Student: The target is a phage head-tail adapter protein from Leptospira, possibly just one domain of it.
Target sequence: MSLTGVADSLKPFIRPVVYYKKLPKTKNLKGETVTTYADGITLDLPVTTVSTRQLIAMTEGMYTSEDRNFYQLGNALPIDYEDKFEFNGVKYIVSMIKDMTFEAGFIRYVCKKEIRKI
Starting binder, a 63-residue minibinder: SEEEKEIKNARKFLEDLIKETEKEKKEFLKKSKGGDIDYKEKEYYDSVLLFGYNFLEELKLMQ

Backbone model:
């Protein structure tokens, strides 16, 4: 079954998010590898919590209920590991990708809540 | 209200998706009894079911 074009049925879950593409790594003046990000762009896509069912199915201790799923439904941008989403002022780092584009018409990005302070 | 209609439509869509996918998964497992399991096909059913259950759980949080 294909879920492409089912955005109308999932309309209540669609949220504005800001997507940040991770740029190729560079080195600073000390020779340290640094990671930078492109300017954010706004996307409208489904967002869910990481459910208890999902937590049980994943590796113990890797994820919490504070982490989020982000989905693309057709016409997907090439979103990859370590890219970021921002939702309600909180950034999430792409940690796991389940690409079901051909099978079911969606891609699930399991994203870890970014910890901003030490 | 219009929001109530959208939520009701989403719930029905998700419930139907889960019901049909569970049915297909049961038939798949029945056909695979005593033989090799096609783990790609199993993964498909599990991924769609997780999709359905995640959004149903999200609906509960919205109410």
């Amino acid at each position: 079954m294909s879920l492409t074009g089912v955005a109308d049925s999932l309309k209540p879950f669609i949220r504005p998010v800001v997507y940040y593409k991770k740029l190729p790594k560079t080195k600073n003046l000390k020779g340290e590898t640094v990671t930078t990000y492109a300017d954010g762009i706004t996307l409208d896509l489904p967002v869910t919590t990481v459910s208890t069912r999902q937590l049980i199915a994943m590796t113990e201790g890797m994820y919490t209920s504070e982490d989020r799923n982000f989905y693309q439904l057709g016409n997907a941008l090439p979103i990859d590991y370590e890219d970021k989403f921002e939702f309600n002022g909180v950034k999430y780092i792409v940690s796991m990708i389940k690409d079901m584009t051909f099978e079911a018409g969606f891609i699930r990005y399991v994203c870890k809540k970014e910890i901003r302070k030490i | 209200s219009e929001e109530e209609k959208e939520i009701k439509n989403a719930r029905k869509f998700l419930e139907d998706l889960i019901k049909e996918t569970e049915k297909e998964k049961k038939e798949f497992l029945k056909k695979s009894k005593g033989g090799d399991i096609d783990y790609k096909e199993k993964e498909y059913y599990d991924s769609v079911l997780l999709f359905g259950y995640n959004f149903l759980e999200e609906l509960k949080l919205m109410q």

Tutor: Structures and effects here are all computed: each verdict comes from a model's view of the interface, and no experiment has confirmed any of them.

Student: Round one makes two changes in the binder's second helix, Y53D and N54Q. Y53 packs against the target's R53, and N54 hydrogen-bonds to the target's S51, Q54 and Y71. Which is predicted to bind more strongly, the variant or the baseline?

Tutor: The baseline, by a large predicted margin. The model finds no placement it trusts for D53 or Q54, so there are no new contacts to read. Perhaps the longer Q54 can't keep N54's hydrogen bonds, but the changes came together and neither can be blamed alone. The starting design stays the baseline.

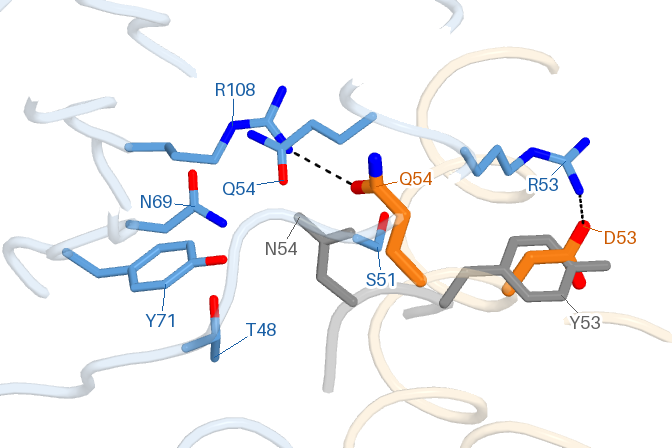
Close-up of Y53D and N54Q, old side chains gray and new ones orange, with target residues including R53, S51, Q54 and Y71 in blue. Each close-up shows one of several predicted models, with close polar atoms joined by dashes; the discussion ignores those that don't recur across predictions.

Student: Next is L59M, also in helix 2. L59 packs on the target's F13. How is the favourability of binding affected?

Tutor: It's predicted to be about the same. M59 still packs on F13, and the binder's F51 picks up a contact with the target's L73. Leucine and methionine are both greasy and similar in size, which probably explains the tie. The baseline stands.

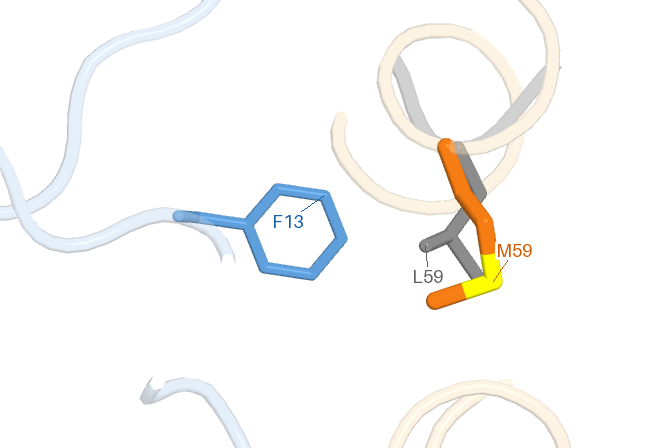
Close-up of L59M beside the target's F13.

Student: Now S47D. S47 packs on the target's M100, and its backbone hydrogen-bonds to the target's R108. If this change is made, does binding suffer?

Tutor: No, it's predicted to hold roughly steady. D47 keeps both contacts and adds salt bridges to the target's K98 and R108. Those look like a gain on paper, yet the prediction doesn't move, and the contacts don't say why. The baseline is unchanged.

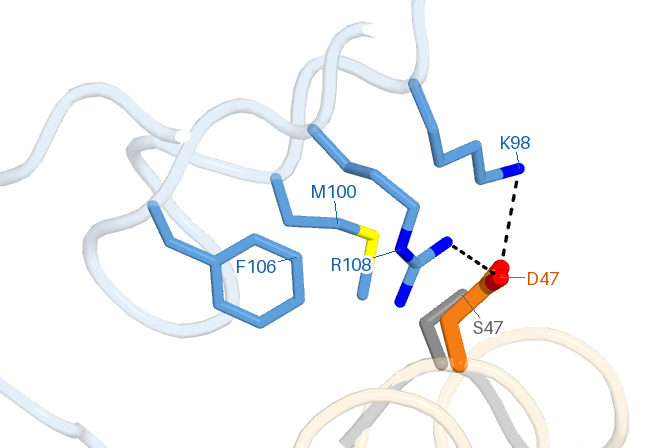
Close-up of S47D with the target's K98, M100, F106 and R108.

Student: Round four is F55H. F55 sits in helix 2 and packs on the target's F13, P46, T48 and Y71. Does histidine make this a better binder?

Tutor: No, a much worse one, by prediction. The model has no trustworthy position for H55. Histidine is aromatic too, but it's smaller and more polar, which likely suits these mostly greasy neighbours poorly. F55 stays.

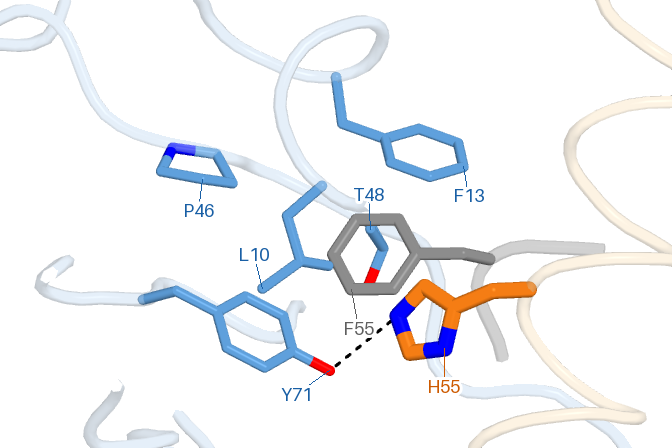
Close-up of F55H with the target's L10, F13, P46, T48 and Y71.

Student: What about F55I, at the same position with the same neighbours? Isoleucine is at least greasy. Does it improve complementarity with the target?

Tutor: No, the fit is predicted to worsen greatly, and again the new side chain has no reliable placement. Since I55 is hydrophobic, greasiness alone doesn't seem to be enough. The flat ring and its bulk probably matter as well. F55 remains in the baseline.

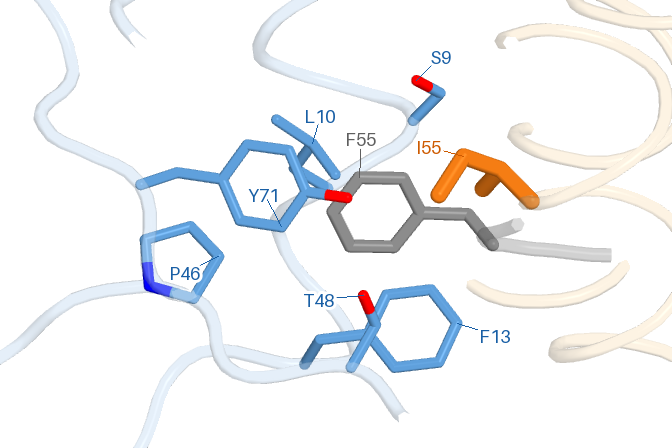
Close-up of F55I with the target's S9, L10, F13, P46, T48 and Y71.

Student: Round six pairs L14A, in helix 1, with E58Y, in helix 2. L14 packs on the target's F13. E58 packs on F13 and T48, and its side chain hydrogen-bonds to the backbone of the target's T49. Is binding gained or reduced?

Tutor: Reduced, and by a lot, according to the prediction. Neither new residue gets a confident position. A14 would offer less greasy surface to F13, and Y58 would put a bulky ring where a flexible acid was. Either could do the harm, and this round can't separate them. Neither change is kept.

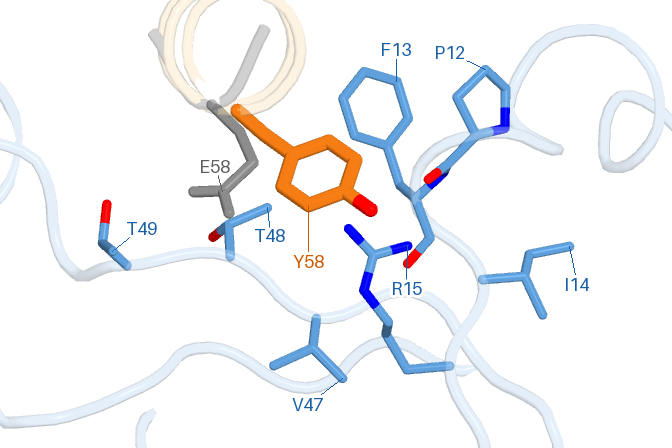
Close-up of E58Y, the variant laid onto the earlier design's pose, with target residues including F13, T48 and T49.

Student: Then E43R, in helix 2. E43 packs on the target's K98 and forms a salt bridge with it. Which ranks higher, this variant or the baseline?

Tutor: Neither; they're predicted to be about equal. R43 makes only slight contact with K98 and M100. The salt bridge is gone and two positive charges now sit in the same area, so the tie suggests that this bridge contributes little by itself. The baseline keeps E43.

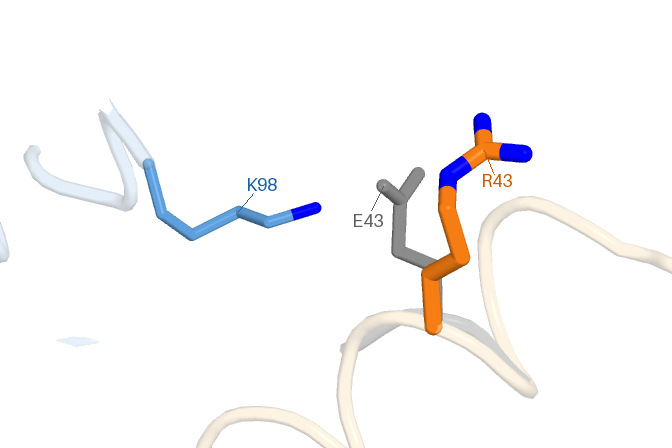
Close-up of E43R with the target's K98.

Student: Round eight shortens two acids, E6D in helix 1 and E43D in helix 2. E6 packs on the target's K11 and forms a salt bridge with it, while E43 does the same with K98. What happens to the favourability of binding?

Tutor: It goes up, a clear predicted gain. D6 keeps the salt bridge to K11 and now packs on the target's P12; D43 keeps its bridge to K98. Both retain the negative charge that suits a lysine, though that doesn't explain the improvement, and the credit can't yet be divided. D6 and D43 both enter the baseline.

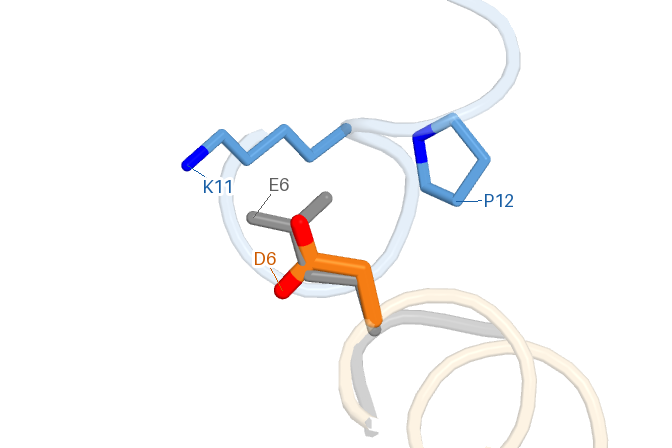
Close-up of E6D with the target's K11 and P12.

Student: On that new baseline comes L14M. L14 packs on the target's F13. Would binding suffer?

Tutor: No, it's expected to stay about level. M14 only grazes the target's L10, but nearby binder residues gain contacts: A10 with the target's F13, F13 with its L3, and F51 with its V6. Those may make up for what L14 gave. The baseline keeps L14.

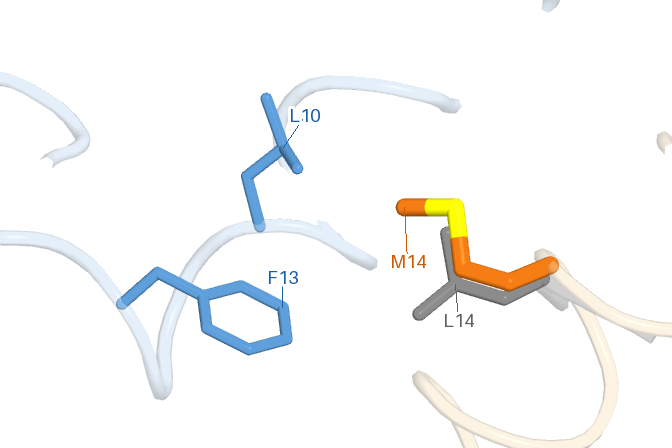
Close-up of L14M with the target's L10 and F13.

Student: F51Y adds just one hydroxyl. F51, in helix 2, packs on the target's L3, L10, Y71 and F106. Does the change make a better binder?

Tutor: No, a far worse one, the model predicts. Y51 touches the same four residues, but the backbone hydrogen bond from the binder's S47 to the target's R108 disappears. The likely problem is a polar hydroxyl placed among mostly greasy side chains. F51 stays.

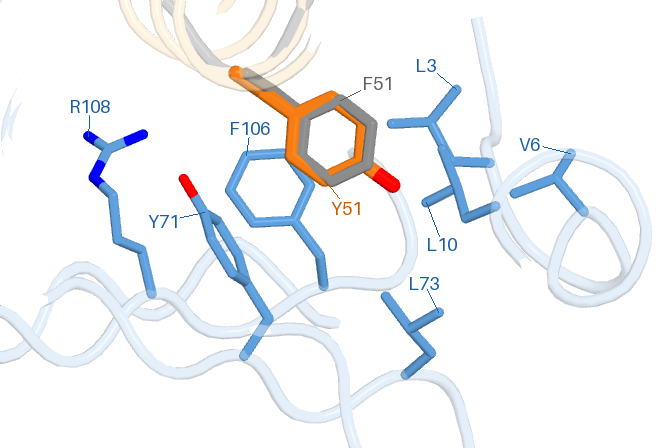
Close-up of F51Y with target residues including L3, L10, Y71, F106 and R108.

Student: Round eleven changes helix 1 twice, with D6P and F13Y. D6 has its salt bridge to K11 and its packing on P12. The binder's F13 packs on the target's V6, S9 and L10. Does complementarity improve?

Tutor: No, binding is predicted to worsen, though less drastically than in the last round. P6 barely reaches P12 and can't form a salt bridge. Y13 keeps S9 and L10 but loses V6. Elsewhere, the binder's L17 loses the target's L3, and E58 loses a hydrogen bond to T49. The blame can't be split between the two, and both are dropped.

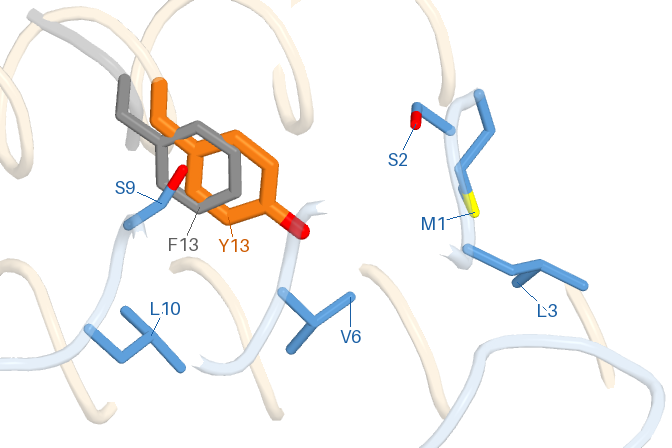
Close-up of F13Y with target residues including L3, V6, S9 and L10.

Student: D6E puts the original glutamate back at position 6 while D43 stays. D6 bridges to K11 and packs on P12. Is binding gained or reduced?

Tutor: Neither; the prediction is about the same. E6 packs on K11 and keeps the salt bridge. With D43 in place, then, either acid serves at position 6. That hints that round eight's gain owes more to position 43, but E43D was never tried alone. D6 stays.

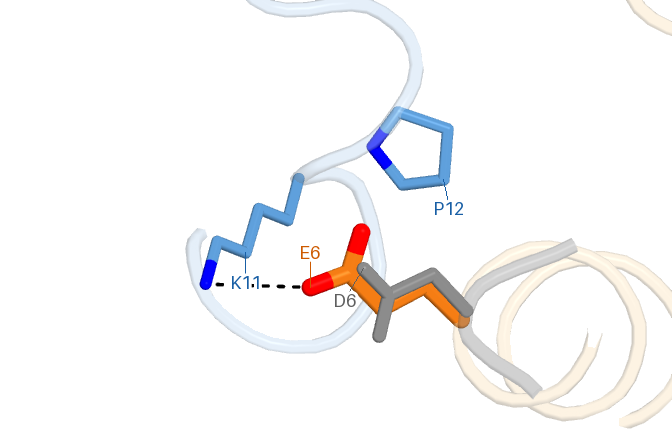
Close-up of D6E with the target's K11 and P12.

Student: Next are K40Y and L61R, both in helix 2. K40 just brushes the target's E103, and L61 just brushes its T49. Which is stronger, variant or baseline?

Tutor: They're predicted to be roughly equivalent. Y40 has no steady contact, while R61 packs on T49, though E58 loses a hydrogen bond to that same threonine. Both positions make only light contact to begin with, which may be why so little changes. The baseline stays as it was.

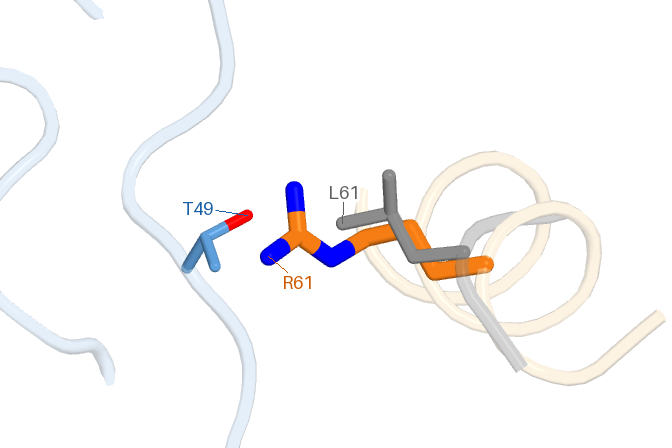
Close-up of L61R with the target's T49.

Student: Round fourteen combines D43N with E58K. D43 has its salt bridge to K98. E58 packs on F13 and T48, and hydrogen-bonds to T49's side chain and backbone. How does favourability change?

Tutor: It drops sharply in the prediction, with no dependable position for either new residue. N43 gives up the negative charge facing K98, and K58 swaps an acid for a long, positively charged chain. Losing the bridge was tolerated in E43R, so suspicion leans towards K58, but nothing here isolates it. Neither change is kept.

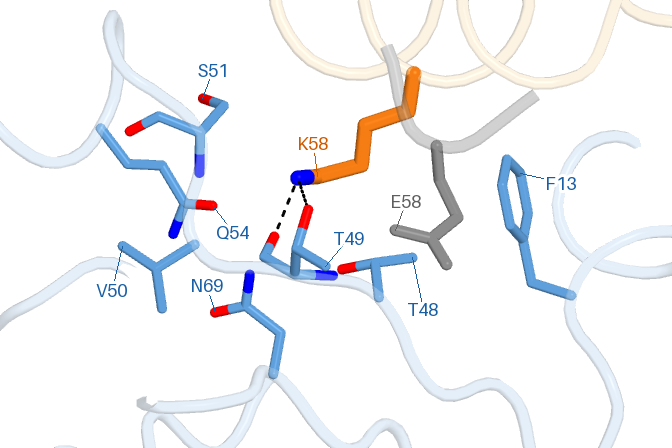
Close-up of E58K with target residues including F13, T48, T49 and S51.

Student: E57T is next, in helix 2, where E57 packs on the target's S51. Does binding suffer?

Tutor: No, it's predicted to hold about steady. T57 only skims T49, but the binder's A10 gains the target's F13, and its F13 gains L3. Those small gains may offset the lost packing. E57 remains.

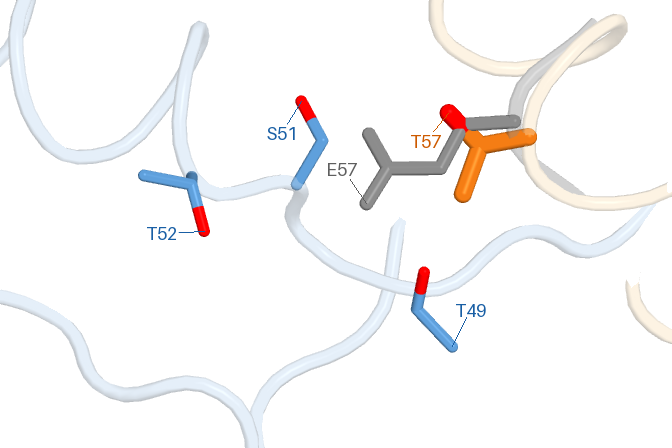
Close-up of E57T with the target's T49, S51 and T52.

Student: Now E58T on its own. E58 packs on F13 and T48 and hydrogen-bonds to T49, side chain and backbone alike. Does threonine make a better binder?

Tutor: Yes, a plainly better one by prediction. T58 keeps every one of those contacts. The binder's N54 also gains packing on T48 and a hydrogen bond to S51's backbone, although K25 now lies near the target's R53, a like charge. E58 had no salt bridge here, so a small, neutral side chain that can still hydrogen-bond probably suits the spot better. T58 joins D6 and D43 in the baseline.

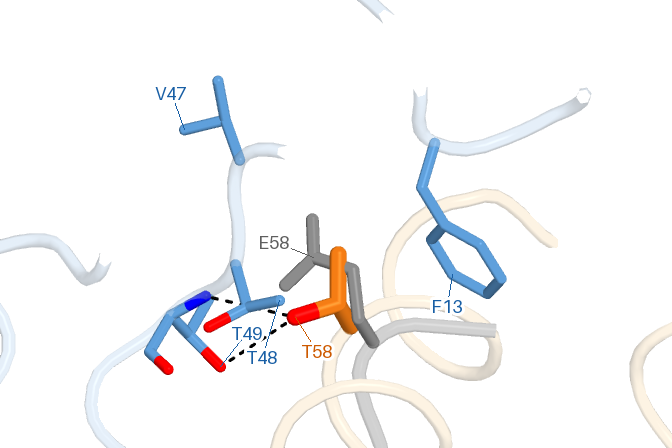
Close-up of E58T with the target's F13, V47, T48 and T49.

Student: Round seventeen has E2Q in helix 1 and Y39P in helix 2. Neither E2 nor Y39 has a steady contact with the target. Does the fit improve?

Tutor: No, it's predicted to be essentially unchanged. Q2 and P39 don't touch the target steadily either, which fits the flat result. The baseline holds.

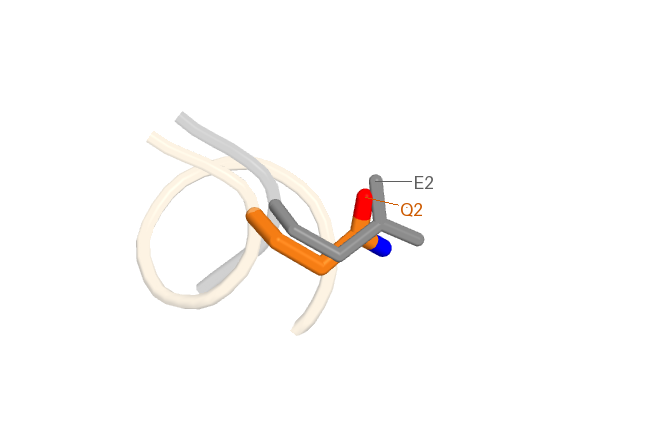
Close-up of E2Q, with no target residue close enough to be drawn.

Student: Then D16K, in helix 1, with L61K, in helix 2. D16 touches nothing steadily, and L61 packs on T49. Is binding gained or reduced?

Tutor: Neither, by prediction; it's about the same. K16 still makes no steady contact and K61 still packs on T49, though E57 loses a hydrogen bond to the target's T52. Position 61 seems to accept a long side chain, greasy or charged. Neither change is carried forward.

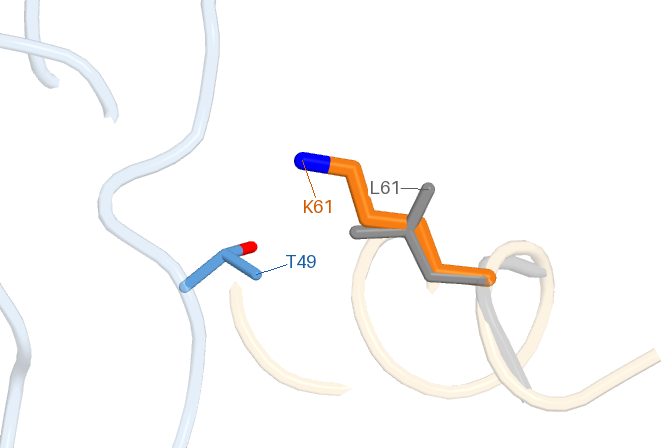
Close-up of L61K with the target's T49.

Student: The last is F55T. F55 now packs on L10 as well as F13, P46, T48 and Y71. Which binds more strongly?

Tutor: The baseline, by a wide predicted margin. T55 has no trustworthy position. Threonine is small and has no ring, so it probably can't fill the space that phenylalanine does. F55 stays.

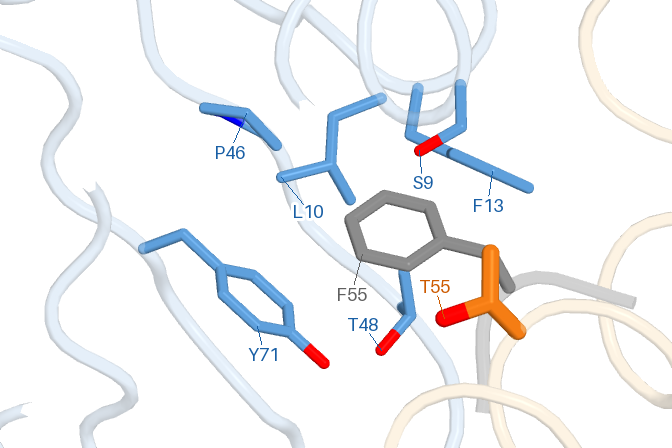
Close-up of F55T with the target's S9, L10, F13, P46, T48 and Y71.

Student: So which design ends up best?

Tutor: The starting design with E6D, E43D and E58T, predicted to be far better than the start.
Final binder: SEEEKDIKNARKFLEDLIKETEKEKKEFLKKSKGGDIDYKEKDYYDSVLLFGYNFLETLKLMQ

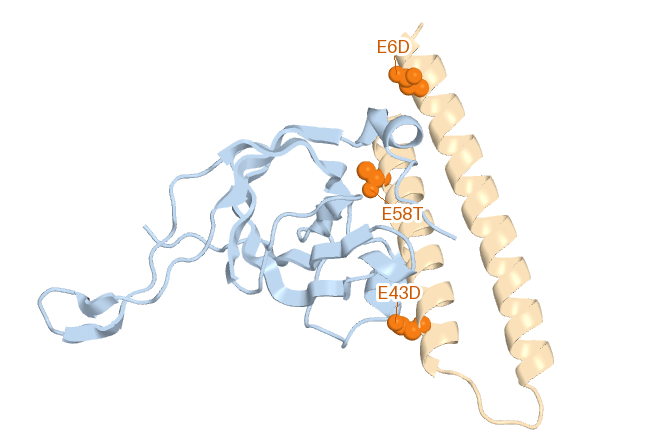
The whole final complex, target pale blue and binder pale orange, with the side chains that differ from the start as orange spheres.

Student: What does this target want from a binder?

Tutor: The predictions favor a greasy, aromatic centre on helix 2. Position 55 should be phenylalanine, since histidine, isoleucine and threonine all fail badly there. Position 51 should be phenylalanine too, because even tyrosine's one hydroxyl is costly. N54, with its hydrogen bonds, and F13 and L14 on helix 1 look worth keeping. The damaging changes at 54 and 13 came in pairs, though, as did L14A, and methionine is tolerated at 14.

Position 58 favors small, neutral and hydrogen-bonding: threonine beats glutamate. Tyrosine and lysine there appear only in failed pairs, so avoid them, with some doubt. Near the target's lysines, short acids at 6 and 43 are a sensible choice, though glutamate does as well at 6, and arginine in place of glutamate at 43 cost nothing noticeable.

Other positions are forgiving: 59 takes leucine or methionine, 47 serine or aspartate, 57 glutamate or threonine, and 61 leucine, arginine or lysine. Changes at 2, 16, 39 and 40, at or beyond the edge of the interface, are predicted to matter little. Above all, avoid putting polar or undersized side chains into the aromatic centre, and don't assume that an extra salt bridge will help.